The binder covers a largely helical surface on a DUF1653 domain-containing protein from Rhabditida. One part is the target's N-terminal helix, lined with small and aliphatic side chains and edged with charges. The other is a helix near the C-terminus and the loop after it, which offer phenylalanines and leucines. A short stretch carrying an aspartate and an arginine lies alongside. Nothing here has been measured: every structure and every effect on binding is computed.

Target sequence: MEQLQKAALKVLEEAKRDEELHSVACNMQKQPGRIYHLYQRKDGYRYFSLLCPDEWGKEEKRKEYVASYRLEPDRSWTPTSEIVKRDLQFRSLDAFLKQPPFKIE

Starting design: SKELYEELEKILQQVAKEAKQFPEEIARAIIRRLGAVLFEFYEQQSKNSSEKEEVILVLKKVLRIIDRVMAKVKAD

The predicted pose of the binder on its target:
């Protein structure tokens, strides 16, 4: 139960993060399924780029780098470190929900 | 057990209440992620026990709660 409560709170924290990430500056139209890299300057200004720190090749970009996320079709954001686990979780849930007698009307 | 179901329902109802404070798209993502979290939790219970019928009963209650929560979000 304690682990389930922590996971439920994390879902709500992720929702707050999703809302914040939608306000981050991006100079292109965001597309579901793509990975975006979050950077933050010293003054707190945040922006997305398609280029990861290695692709930039600049030390200041490595210092500004925060995290990488995939934009999902439901407009949530999945950290790249969680993509494999998250995709397996949803695949397993979707397969379960399609089975009789677990169908809901 | 009965105590497990009651604690679970309280958690799900609290999440559903807070989910209504978000835009509809984000609220739907919350519910979907919560469903995945709950399914994983009950899969772990199933592996630790040979009592598959009890696990199925719990999963049915969880899915009914999620469906009820989704109906409330749409009605808003």

The binder is a 76-residue miniprotein with three helices. Helix 1 lies against the target's N-terminal helix, helix 3 meets the C-terminal region, and helix 2 reaches both. Each trial adds mutations to the working design, the best one so far, and is compared with it. Mutations always belong to the binder, and target residues are identified as such.

## Trial 1

The E7L, R32E, V37I variant is predicted to bind much more weakly than the starting design. It cannot be placed reliably on the target, so its contacts are unknown. R32, on helix 2, originally forms a salt bridge with target D94. Glutamate could turn that attraction into repulsion, though the mutations beside target M1 and A7 may also contribute.

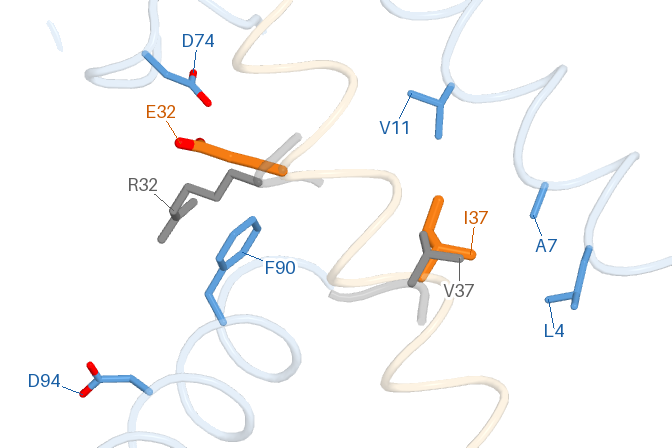
R32E and V37I near target A7, F90 and D94, with old side chains gray, new ones orange and target residues blue. These views use one predicted model apiece and draw its polar contacts as dashes; the discussion ignores those that don't recur across predictions.

## Trial 2

For E18Y, R33K and V37E, the prediction is a regression from the working design. Y18 keeps the contact with target L12, and K33 bridges to target E14 and D18. E37 gains polar bonds to target K10 and Q89, but puts a charge against target A7. Stripping water from a carboxylate may cost more than those bonds repay.

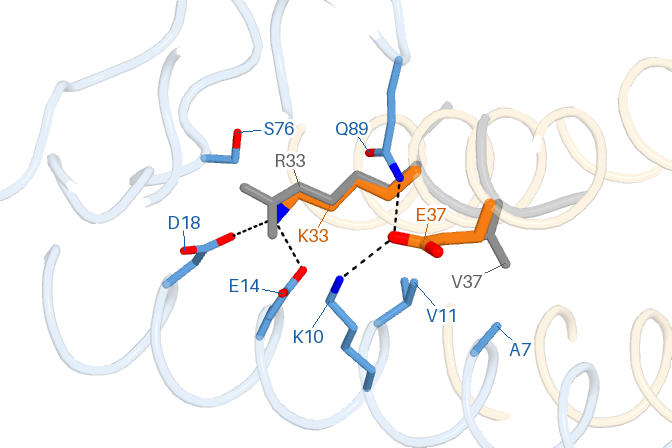
R33K and V37E with target A7, K10, E14, D18 and Q89.

## Trial 3

By the model's reckoning, the A36L, L63R variant is a stronger binder than the working design. On helix 2, alanine touches only target F90, while leucine also reaches Q89 and L93, plausibly filling spare room. On helix 3, R63 keeps the contact with target F96 and adds hydrogen bonds to the backbone of target L97 and Q99. Either could help, and both are carried forward.

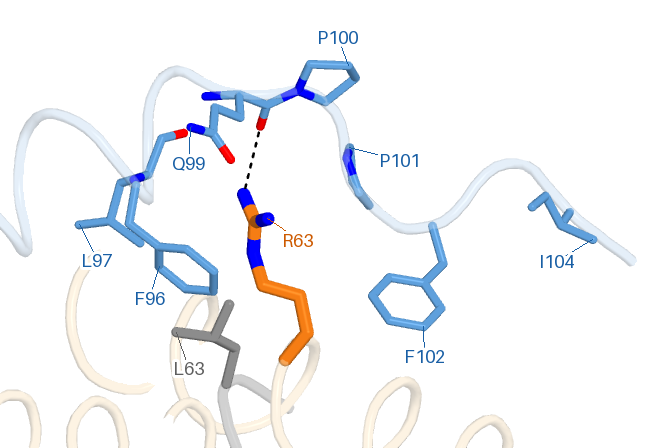
L63R with target F96, L97 and Q99.

## Trial 4

Applied to the working design, L8F, L36W and K60N are predicted to disfavor binding strongly. No dependable bound structure emerges. Tryptophan may be too large for leucine's place among target Q89, F90 and L93. However, the residues contacting target L4 and F102 change too, so the cause stays open.

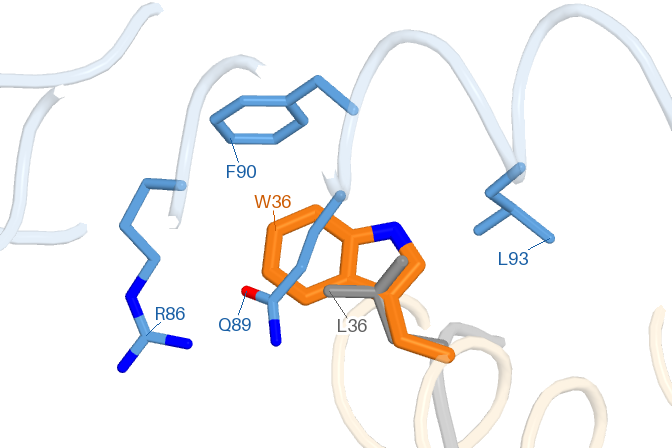
L36W with target Q89, F90 and L93.

## Trial 5

Should the binder carry R33Q, L36Y and K60F, its predicted affinity falls sharply. Again the model finds no convincing placement. Glutamine lacks the charge that pairs R33 with target E14 and D18, and a second aromatic at position 36 strengthens the suspicion of crowding. K60F, beside target F102, could also play a part.

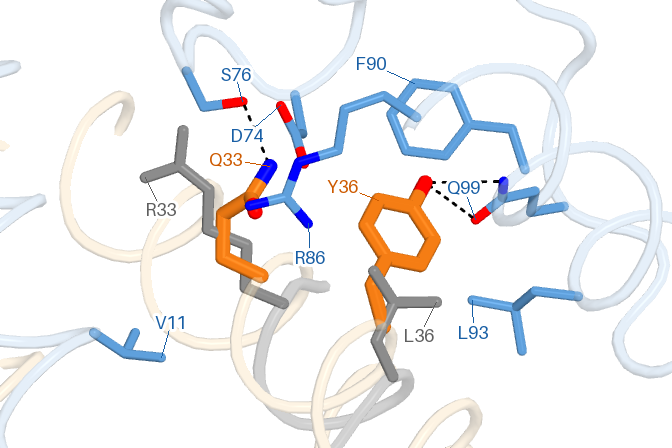
R33Q and L36Y with target V11, R86, F90 and L93.

## Trial 6

Introduced into the binder, E7D, R33K and I66E improve the computed affinity. D7 still touches target M1, while E66 gives up isoleucine's contact with target F96. K33 loses a hydrogen bond to the backbone of target W77, but keeps the bridges to target E14 and D18 and no longer sits near positive target R86. That may ease repulsion, although R33K is also present in the weaker variant of trial 2. All three mutations join the working design.

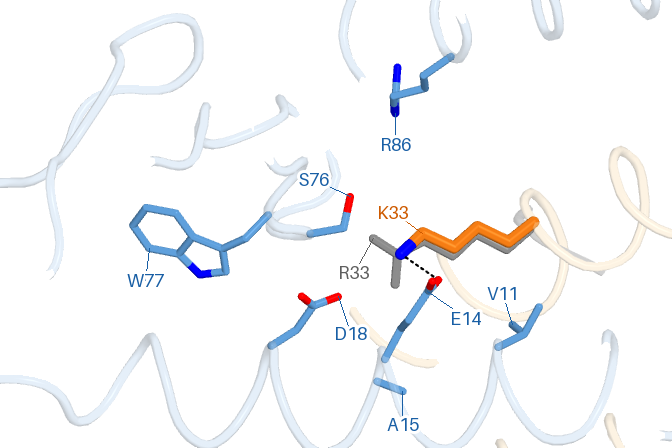
R33K with target E14, D18, W77 and R86.

## Trial 7

The I30V, L59N variant is a far weaker binder in the model. I30, on helix 2, spans target V11, L12 and A15, whereas the shorter valine reaches only V11. N59 puts a polar amide where leucine grazes target L93, F96 and L97. Both mutations probably reduce the burial of nonpolar surface.

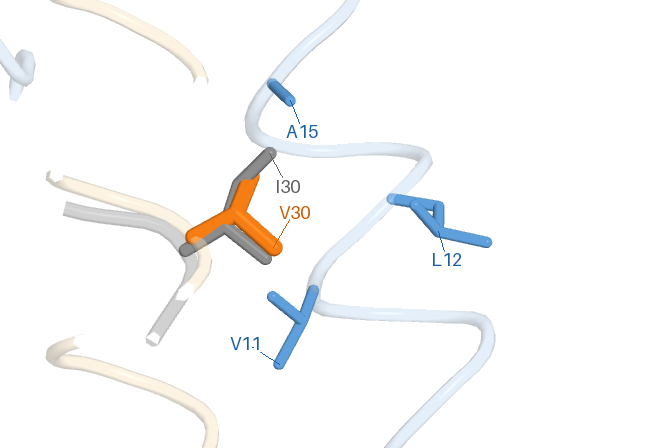
I30V with target V11, L12 and A15.

## Trial 8

For L12V, E25S and V62A, the prediction is essentially no change, and the working design stays. Binder positions 12 and 62 make no lasting contact with the target, before or after. S25 loses the salt bridge to target R75 but lies against target D74 and R75, suggesting that this bridge is dispensable.

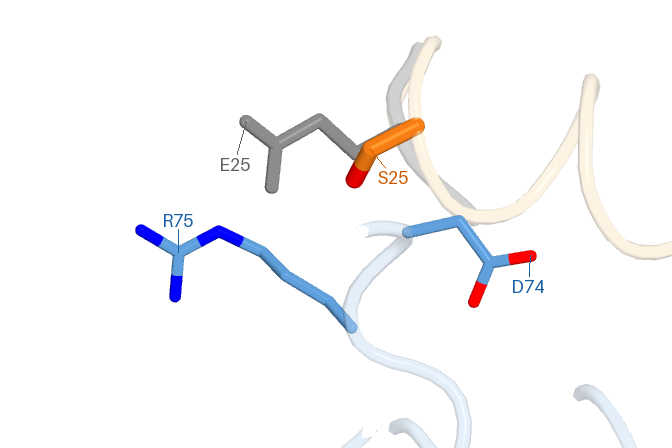
E25S with target D74 and R75.

## Trial 9

As the model sees it, the D7N, E25L, R32Y variant binds more weakly than the working design. N7 stays on target M1, while L25 loses target R75. R32, here paired with target D74, gives way to a tyrosine that lies against target F90 and L93 and hydrogen-bonds to D94. These contacts may not make up for the positive charge.

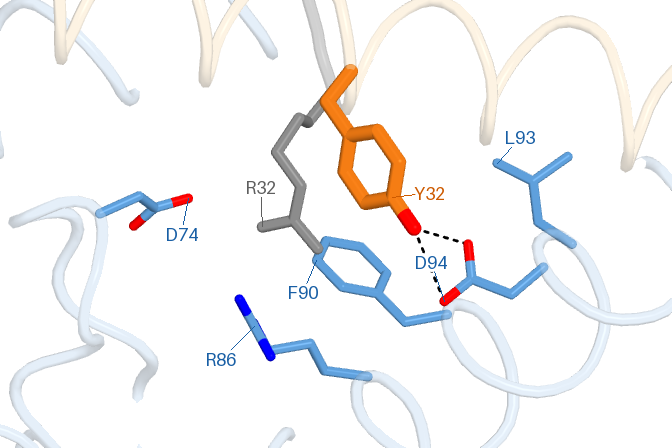
R32Y with target D74, F90, L93 and D94.

## Trial 10

Applied together, I26R and R32Y strongly disfavor binding in the prediction. Y32 behaves as in trial 9. At the start of helix 2, R26 retains isoleucine's contact with target E19 but loses target A15, and nearby I30 slips off target L12. The larger setback suggests that this patch needs a nonpolar side chain.

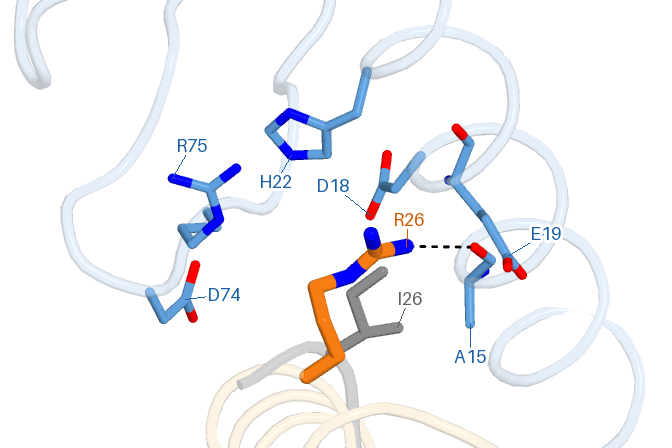
I26R with target A15, D18 and E19.

## Trial 11

With E3K, R32Y and F41L, affinity is expected to fall. Position 3 stays clear of the target, and Y32 again loses the salt bridge to target D74. F41, late in helix 2, covers target M1 and L4, whereas leucine only brushes L4. Every variant with Y32 has fared worse, but none tests it alone.

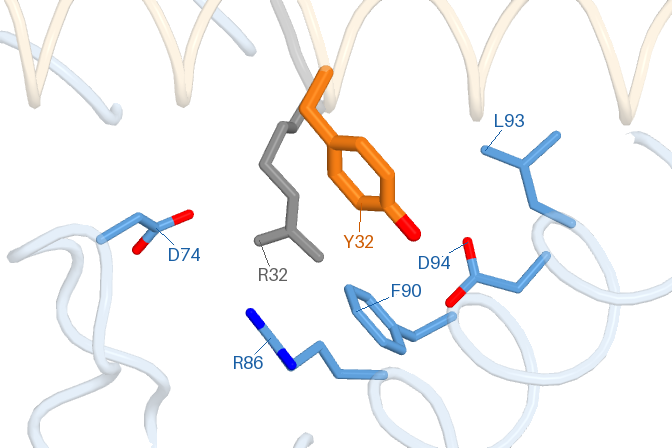
R32Y with target D74, F90 and L93.

## Trial 12

Introducing L8T, V15F and V37T severely compromises the modelled affinity. On helix 1, T8 loses target M1, while F15 gains packing against target A8, L9 and L12. T37 keeps target A7 but loses target L4. Threonine resembles valine in shape, but its hydroxyl probably suits this oily surface poorly. The bulk of F15 may also be a burden.

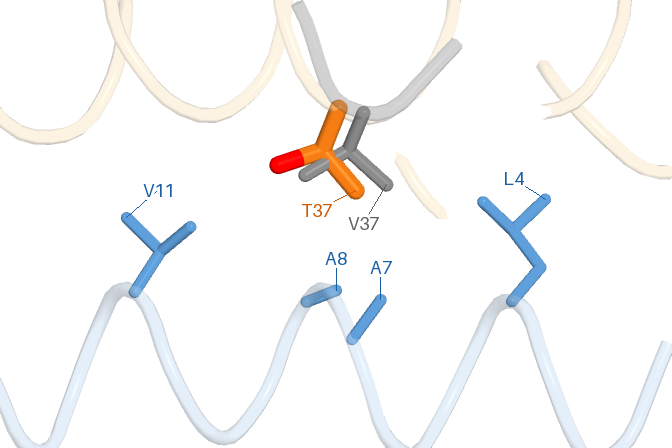
V37T with target L4, A7, A8 and V11.

## Trial 13

The L4F, F41I, L59F variant is predicted to be weaker than the working design. Binder F4 reaches target L4, and F59 settles against target L93 and L97. I41 contacts target Q3 and L4 but loses M1. As in trial 11, removing the ring at position 41 may be the cost.

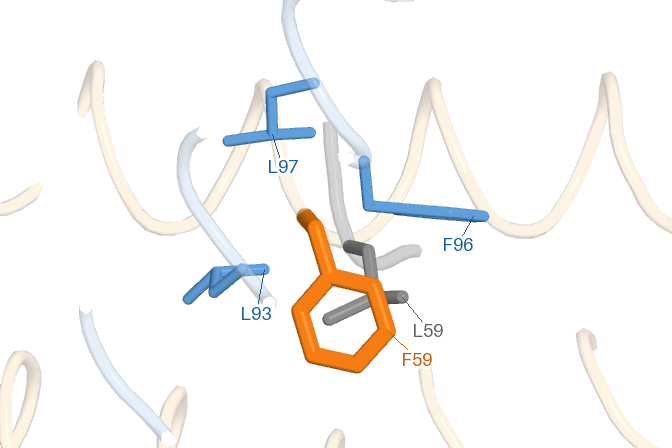
L59F with target L93, F96 and L97.

## Trial 14

For E18D, R32E and I56F, the model predicts a step backward. D18 keeps target L12, and F56 on helix 3 extends from target F96 to P101 and F102. E32, however, places a negative charge beside target D74, arginine's former partner. Repulsion is a likely explanation, consistent with trial 1.

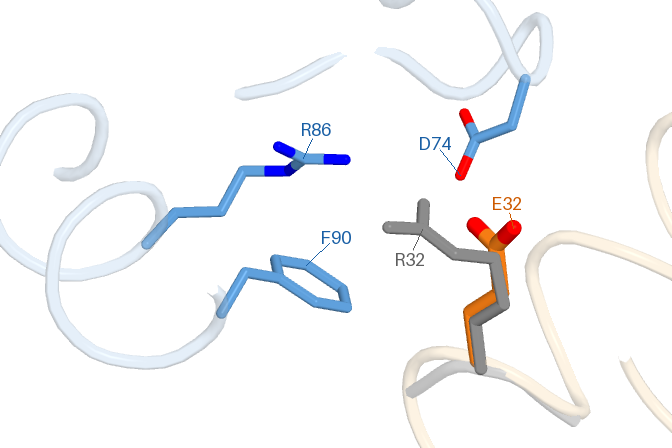
R32E with target D74, R86 and F90.

## Trial 15

In the model's estimate, the D7I, G35W, R63M variant is a weaker binder. I7 stays on target M1. Where glycine on helix 2 only skims target L93, tryptophan reaches L97 and F102. M63 also meets target F102, giving up arginine's contact with target L97 and its current bridge to D94. The large ring may crowd this region, but the contacts do not settle the cause.

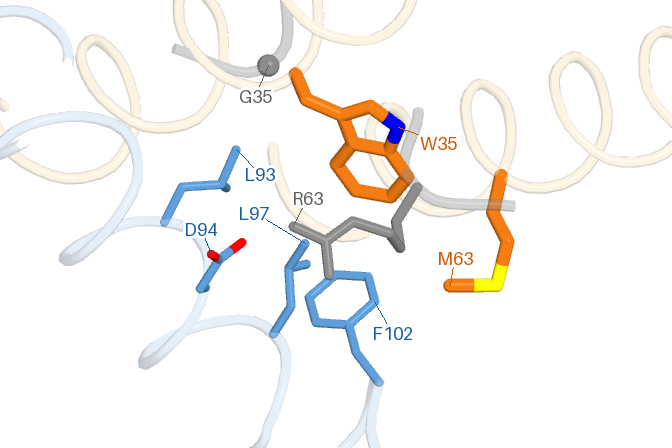
R63M and G35W with target L93, D94, L97 and F102.

## Trial 16

Added to the working design, L4F, A29V and G35M are predicted to favor binding. F4 makes firmer contact with target M1 than leucine does, and V29 extends alanine's reach from target D74 to S76. M35 still only skims target L93. Meanwhile, binder I56 and L59 meet target F102, and R32 switches from target D74 to D94, which R63 releases. Closer packing may explain the gain, and all three mutations are kept.

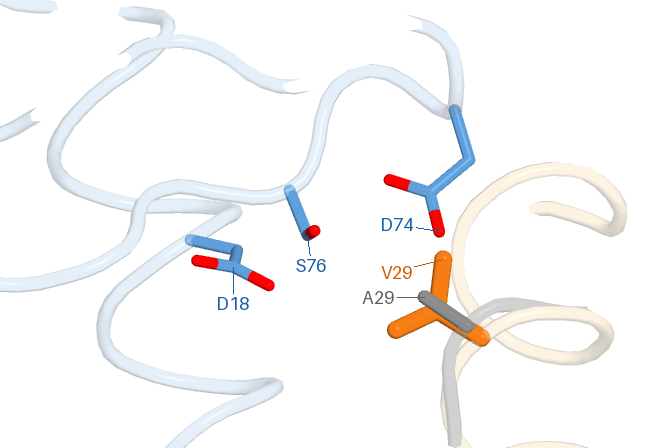
A29V with target D18, D74 and S76.

## Trial 17

Should the binder carry V37Y and E40S, its computed affinity drops steeply. Y37 touches target V11 as well as A7, but binder L38 and F41 lose target L4 and M1, respectively. The ring may be propping the helices apart. S40 also loses glutamate's hydrogen bond to target Q89.

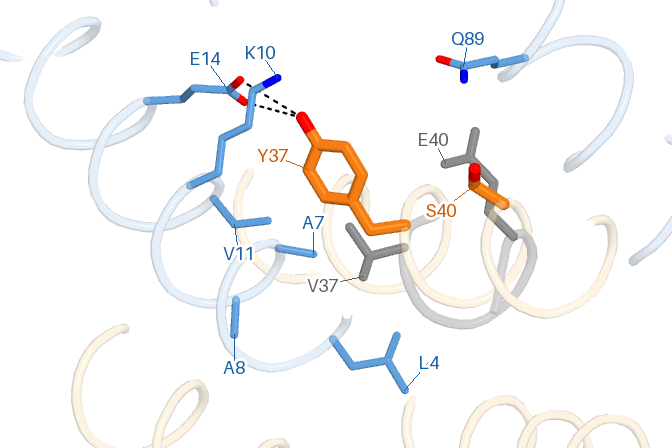
V37Y and E40S with target A7, V11 and Q89.

## Trial 18

Introduced into the binder, I11A and D67S lower the predicted affinity. Position 67 has no stable target contact with either side chain. On helix 1, I11 rests against target L4 and Q5, while alanine scarcely reaches Q5, so lost packing is the likelier cause.

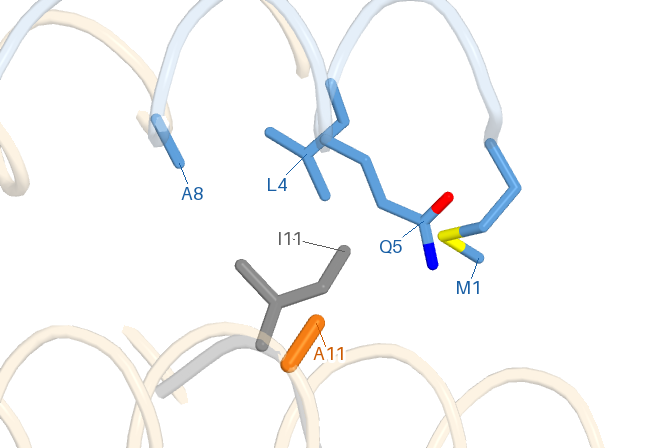
I11A with target M1, L4, Q5 and A8.

## What the target wants

The best design comes from trial 16 and carries L4F, E7D, A29V, R33K, G35M, A36L, L63R and I66E. It is predicted to bind far better than the start, with a confidently modelled interface.

Final design: SKEFYEDLEKILQQVAKEAKQFPEEIARVIIRKLMLVLFEFYEQQSKNSSEKEEVILVLKKVRRIEDRVMAKVKAD

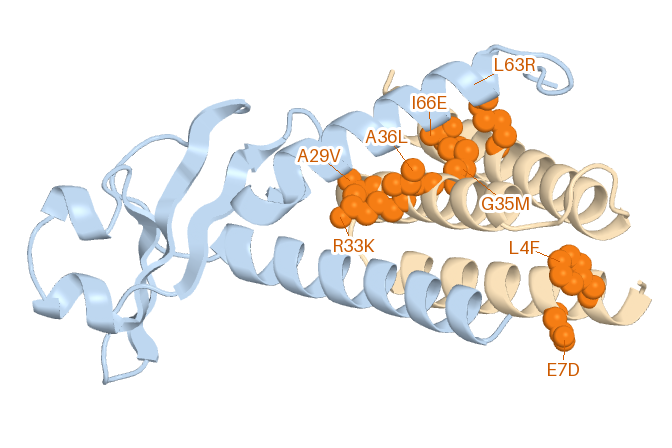
The final complex, with the target pale blue, the binder pale orange and side chains that differ from the start as orange spheres.

Because mutations arrive in groups, preferences at single positions remain inferences. The predictions favor a well-fitted nonpolar face centered on helix 2. Isoleucines at binder positions 11, 26 and 30, a compact valine at 37 and phenylalanine at 41 cover the target's N-terminal helix. Leucine at 36 fits against target F90 and L93, while binder F39, Y42, I56 and L59 cover target F96 and F102 between them.

Around that face, the predictions favor positive charges at binder position 32, near target D74 and D94, and at 33, near target E14. Glutamate at 40 supplies a hydrogen bond to target Q89, while the charge at 25 appears optional.

The predictions argue against an acid or tyrosine at 32, aromatics at 36, polar or bulky residues at 37, a charge at 26, and smaller side chains at 11, 30 or 41. Extra contacts alone do not ensure a predicted gain: each side chain needs to suit the space and charge it faces.